Editing a minibinder against 7,8-dihydroneopterin aldolase

A tryptophan on a β-strand was the most distinctive residue of this site on 7,8-dihydroneopterin aldolase, a folate pathway enzyme, here from candidate phyla bacteria. A script edited a 71-residue helical minibinder against it, and each mutant was compared with the baseline, the best design up to that point. All structures and binding outcomes here were predicted, with no affinity measurements behind them.

Target sequence: MADKLLLEDVRFYGQHGLTKAEQTVGAWFSVDAELALDLGPAALSDDLGAAVDYGAVARRIVEIGTGQRVNLIERLAGLMADALLREFPAQEVRVRVRKLTPPLHGLVGTPAVELVRRRR

Starting binder sequence: MSAEAQVRAMIRFYRELARANRNDPLKLEKARRKEAGIAEYWRENPSPEAADDLYALVDQEPFEAFLRRNQ

Predicted starting complex, target first:
């Protein structure tokens, strides 16, 4: 399916990570999500009932990101991708989680993972 | 600047950010959570190493701008 619903830069504050400093202080996280959906009906009808509610998708990402503490952003991405695939009529979900950490002593980088889950 | 002074400045920075953003729920939550977490981590393990750990987790550009404005 070529059509997709996109959410970019859904942000939440979380205490995910392996170090005590990360777990105590926390950080912002940013999530992109792509849901493979048939957008034809909504595009044709302009009917709200034919569309997936992107506000609900964003809220679910934030609920998962703030409702628990995990060690790995891979785990966070997996939880989100699995939940979105289960709870919305998407054939495929792609989730990218970025940990928005400050630079470390002159080094710059944003660790991120991207997972894809497909309906069987 | 000593490790303790640096950490106190980080705490003050986030305290002032919370005050400035009291009408923006997301920015307020971030500022309060950062302030509390930095204070807790420092209290349990005051050391130059802990200050380095905390600096790695602070919003460095805004924090450095804060330092310039206040000194």
């Amino acid at each position: 399916m070529a059509d997709k619903l996109l959410l970019e830069d859904v942000r939440f504050y979380g205490q995910h990570g392996l170090t005590k400093a990360e777990q105590t202080v926390g950080a912002w996280f940013s999530v992109d999500a792509e849901l493979a959906l048939d957008l034809g009906p909504a595009a044709l009808s302009d009917d709200l009932g034919a569309a997936v509610d992107y506000g609900a998708v964003a809220r679910r990402i934030v609920e998962i990101g703030t409702g628990q503490r995990v060690n790995l952003i891979e785990r966070l991405a997996g939880l989100m991708a699995d939940a979105l695939l289960r709870e919305f009529p998407a054939q495929e979900v792609r989730v990218r989680v970025r940990k928005l950490t400050p630079p470390l002593h002159g080094l710059v980088g944003t660790p991120a993972v991207e997972l894809v889950r497909r309906r069987r | 600047m000593s490790a303790e002074a640096q950490v106190r400045a980080m705490i003050r920075f986030y305290r002032e950010l919370a005050r400035a953003n009291r009408n923006d729920p997301l920015k307020l939550e971030k500022a309060r959570r950062k302030e509390a977490g930095i204070a807790e981590y420092w209290r349990e393990n005051p050391s130059p190493e802990a200050a380095d750990d905390l600096y790695a987790l602070v919003d460095q550009e805004p924090f450095e701008a804060f330092l310039r404005r206040n000194q």

At the start, the binder's second helix ran from the target's strand residues W28 and Y13 to the target helix spanning K20 to V25, which the binder's third helix also met.

D53I/L57I, in the third helix, was expected to hurt. Binder L57 had packed against target A21, E22 and V25, while D53 only grazed A21. The mutant could not be placed with confidence. A β-branched side chain may have fitted poorly at 57, or the lost charge at 53 may have mattered; the pair left this open.

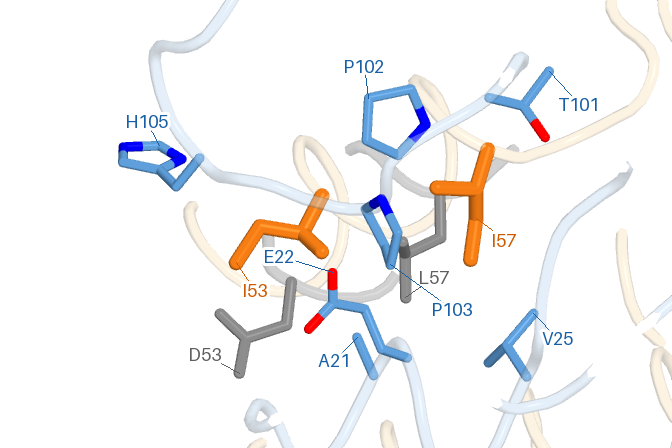
D53I/L57I near target A21, E22 and V25, with old side chains in gray, new ones in orange and target residues in blue. Throughout, dashed lines are the polar contacts of just the one model drawn; the text goes by what most predictions agree on, which may be fewer bonds.

A56P, in the same helix, was superior by the score and became the baseline. Alanine had only brushed the target loop at P102, P103 and L104, whereas proline settled against L104. Its ring probably offered the leucine more nonpolar surface.

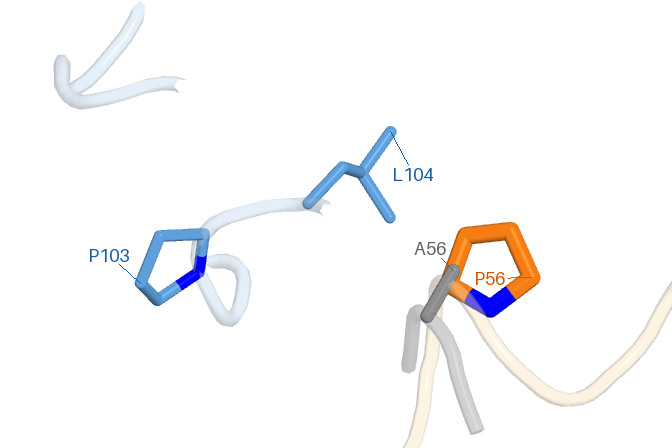
A56P beside target P103 and L104.

With L54P, the design was far less likely to bind, by the model. Binder L54 had made only glancing contact with target A21 and V25, yet no reliable binding pose remained. Proline may have disrupted the third helix or removed packing that supported it.

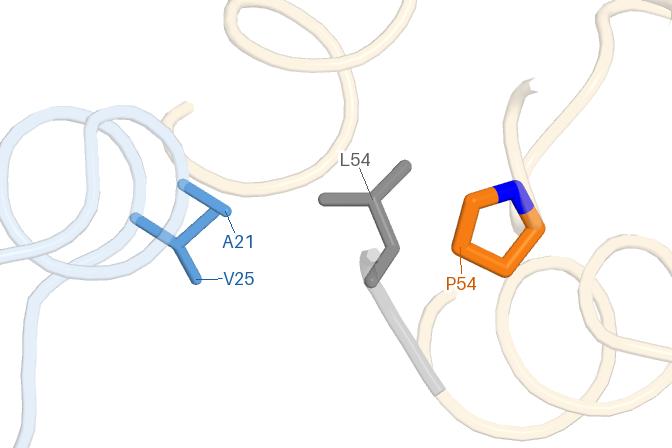
L54P laid onto the earlier design's pose, near target A21 and V25.

K34F, in the second helix, left the score about level and was not kept. Lysine had rested on target V25 and hydrogen-bonded to the backbone of G26. Phenylalanine gave up that bond but packed against both Y13 and V25, while binder P56 came off target L104. The new aromatic contact may have offset the losses.

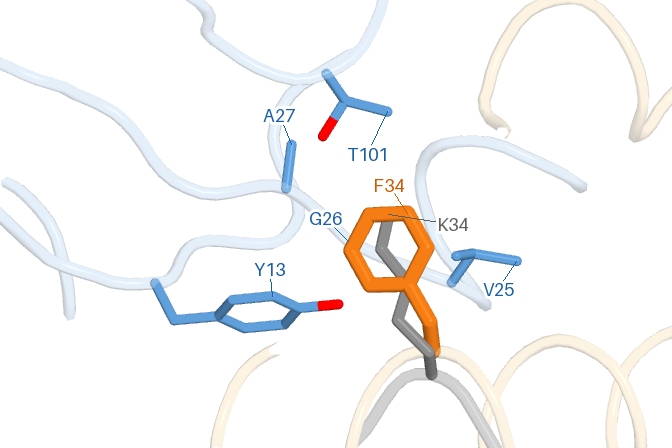
K34F with target Y13, V25 and G26.

The R8Q/L26F mutant was expected to be a stronger binder, and both edits were carried forward. Binder position 8, in the first helix, had no lasting target contact before or after. At 26, in the second helix, leucine had met target W28 alone; phenylalanine also reached R11, and its backbone hydrogen-bonded to W28. An aromatic ring suits tryptophan and arginine neighbors, though its effect was not separated from that of R8Q.

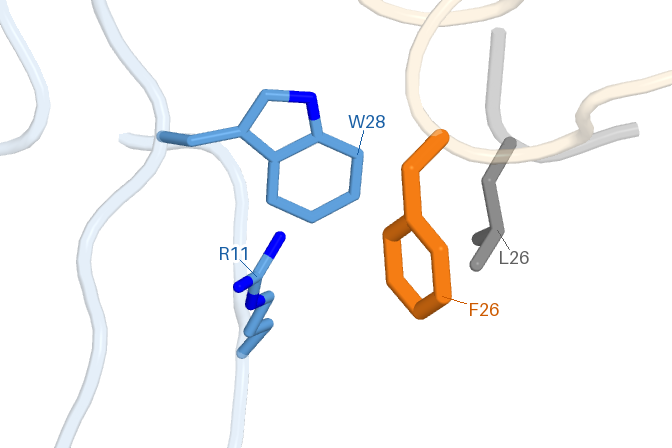
L26F beside target R11 and W28.

R33Y/Q60R was inferior by the score. Binder residue 33 lay against target Y13 in either form, while position 60, in the fourth helix, lost its faint contact with target P103 and H105. Binder F26 also lost its hydrogen bond to W28, and binder Y55 its packing against H105. Either edit could have shifted the interface.

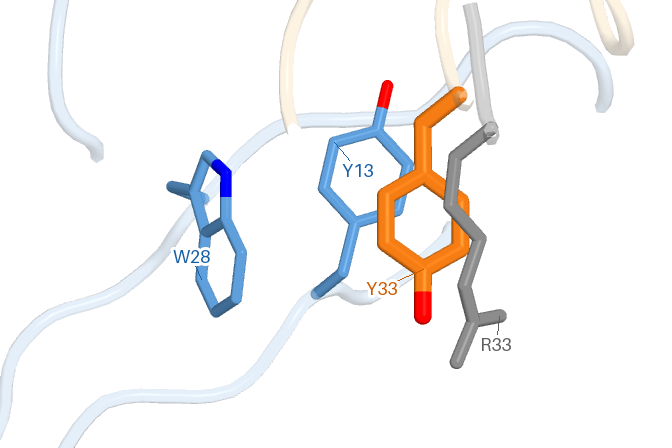
R33Y with target Y13 and W28.

L54Y gave what was expected to be a far weaker binder. As with proline, replacing a leucine that scarcely reached target A21 and V25 left the pose uncertain. Such different replacements faring alike suggested that L54 supported the binder's own shape.

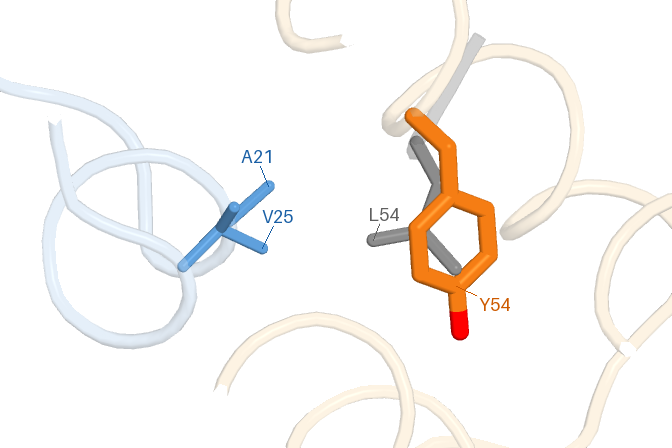
L54Y near target A21 and V25.

K34T made binding less likely, by the model. Threonine only skimmed target Y13 and V25 and lacked the bond to G26. Binder I38 came away from V25, binder Y55 left target H105, and the hydrogen bond from binder F26 disappeared. Since phenylalanine had been tolerated, threonine's short reach or β-branching seemed a likelier cause than the missing G26 bond alone.

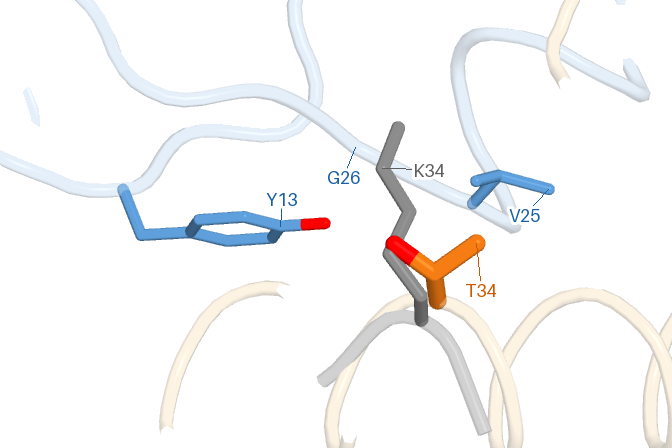
K34T with target Y13, V25 and G26.

E44A was expected to make little difference, and the baseline stood. This second-helix glutamate had hardly touched target K20, and alanine made no regular contact, so the opposite charges apparently contributed little. Binder Y55 again left target H105, this time without evident cost.

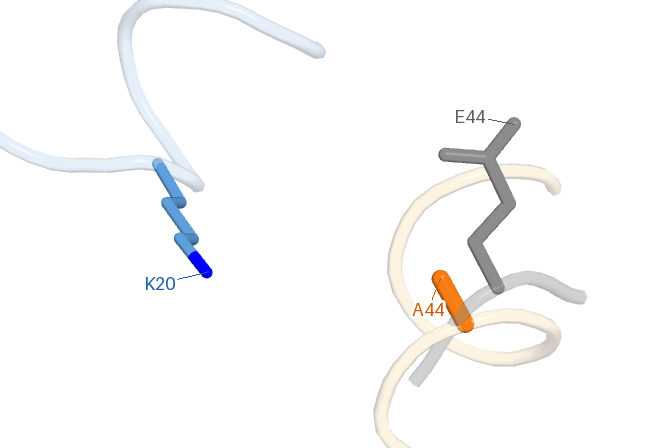
E44A near target K20.

E29W, also in the second helix, was far inferior by the score. Glutamate had lain against target W28, and tryptophan added Y13. However, binder F26 lost its hydrogen bond, and binder K34 and I38 both stopped packing against target V25. The bulky indole may have gained its local contact by levering the helix away.

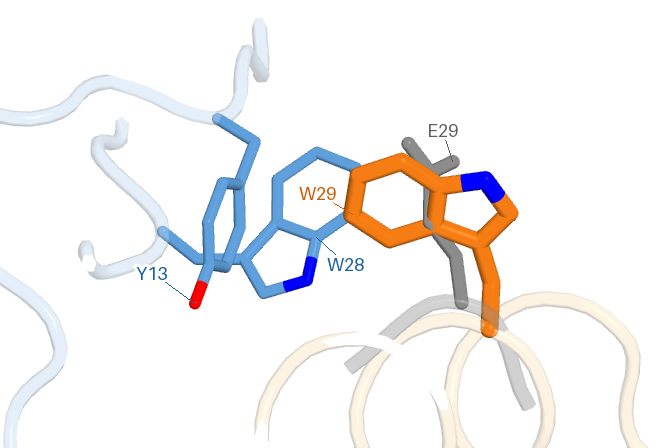
E29W beside target Y13 and W28.

K30H was expected to help, and it entered the baseline. Where lysine had packed against target W28, histidine formed a hydrogen bond with it. A compact, polar ring may have suited this spot well enough to outweigh the losses: binder F26 gave up its contact with target R11 and its bond to W28, and binder K34 its packing against V25.

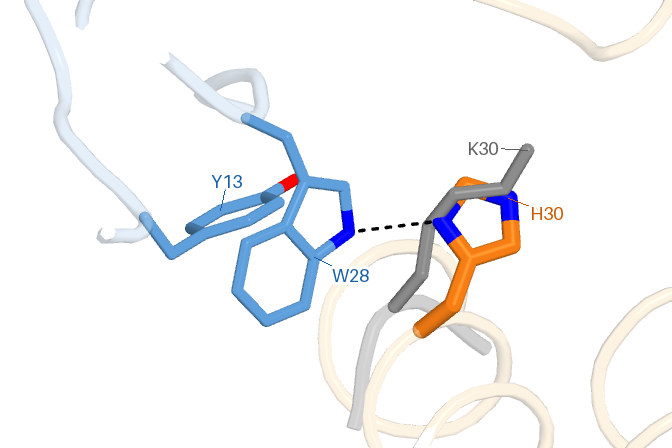
K30H beside target Y13 and W28.

The E40Q/F66Y mutant was about as likely to bind as the baseline, by the model, and was set aside. Binder residue 40 leaned on target T24 as either acid or amide, suggesting that the contact needed no charge. Binder position 66, in the fourth helix, had no consistent target contact in either form.

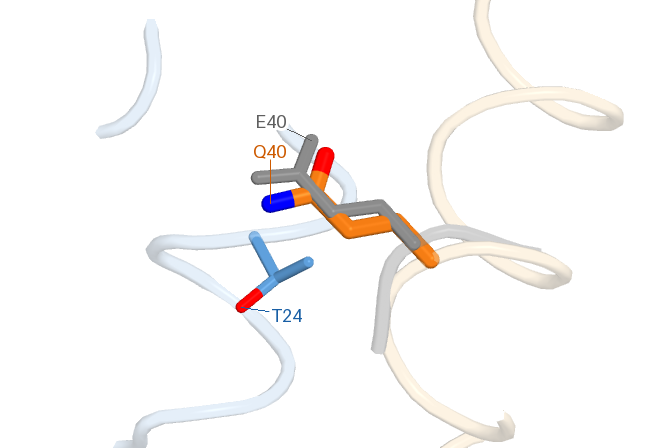
E40Q beside target T24.

F26I/Q60S was comparable by the score and was not adopted. Isoleucine lost the packing against target W28, and serine traded the hold that binder Q60 now had on target L104 for light touches on P103 and H105. The contacts did not explain why these losses were tolerated.

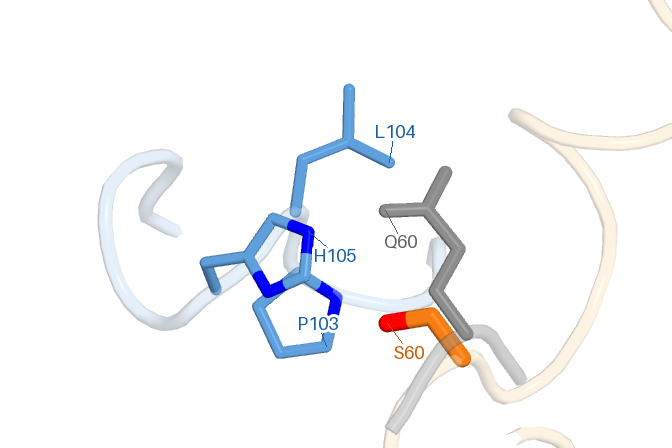
Q60S near target P103, L104 and H105.

A31G was expected neither to help nor to hurt, so alanine stayed. Neither residue engaged the target, and the second helix apparently tolerated glycine's flexibility here.

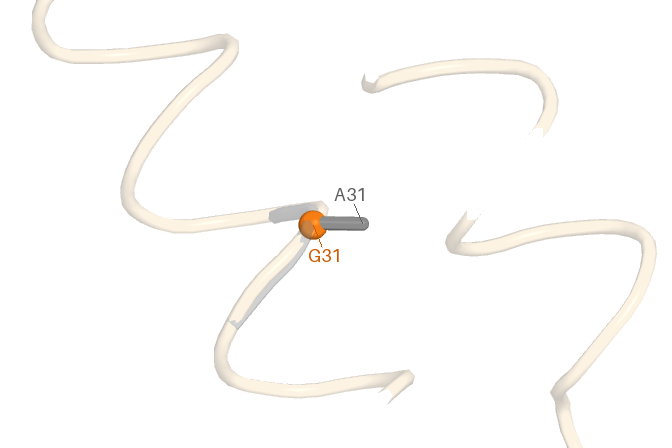
A31G, with no target residue close enough to be drawn.

R32E/E40Q also roughly tied with the baseline by the score and was dropped. The charge reversal at binder position 32 lay outside the interface, and Q40 again preserved the contact with target T24.

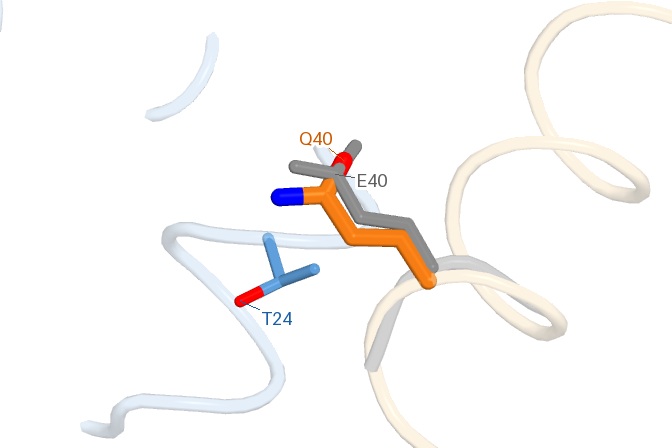
E40Q with target T24.

The F26L/Q60G mutant was expected to be a weaker binder. Leucine only grazed target W28, and glycine lost L104, retaining a slight touch on P103. F26I/Q60S had shed similar packing without penalty, so those losses alone were an incomplete explanation. Glycine may have loosened the fourth helix, but neither edit was tested alone.

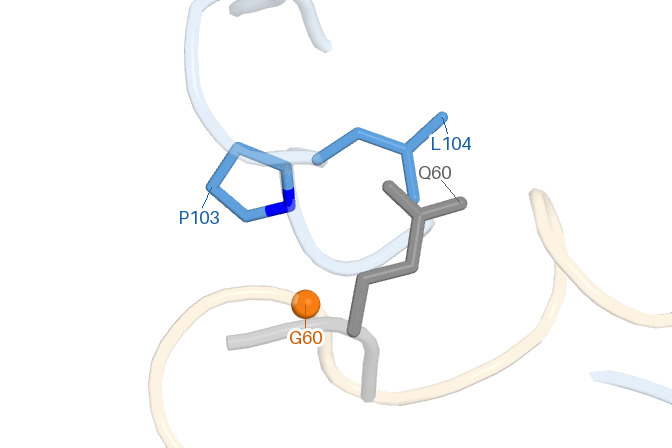
Q60G near target P103 and L104.

The best design overall carried R8Q/L26F/K30H/A56P. It was far superior to the start by the score, and its interface was predicted with confidence.

Final binder sequence: MSAEAQVQAMIRFYRELARANRNDPFKLEHARRKEAGIAEYWRENPSPEAADDLYPLVDQEPFEAFLRRNQ

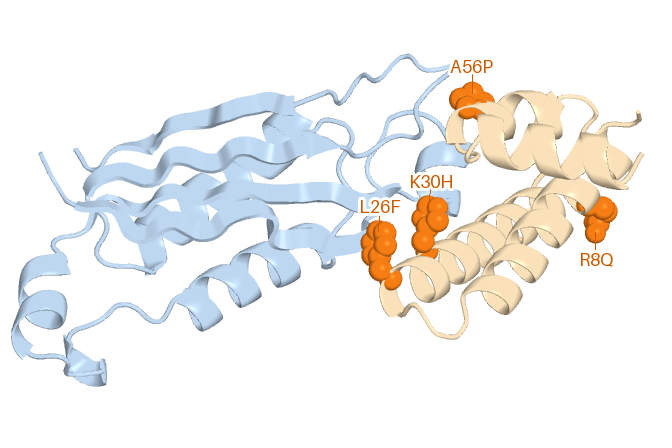
The final complex, with the target in pale blue, the binder in pale orange and side chains that differ from the start as orange spheres.

Around target W28, the predictions favored a hydrogen-bonding histidine at binder position 30, flanked by E29 and F26, although the need for an aromatic ring at 26 remained unproven. Binder R33 covered target Y13, and position 34 did best with a long or large side chain, lysine or phenylalanine. Against the target helix, the favored design retained hydrophobic I38, Y41 and L57, with either glutamate or glutamine acceptable at binder position 40. Near the target loop bearing L104, proline was preferred to alanine at binder position 56, while Q60 supplied the packing in the final model.

The predictions argued against tryptophan at binder position 29, threonine at 34, and proline or tyrosine in place of L54, as well as the pairs D53I/L57I, R33Y/Q60R and F26L/Q60G. Overall, they favored a binder that engaged target W28 while keeping its nonpolar side chains seated on the helix around target A21 and V25.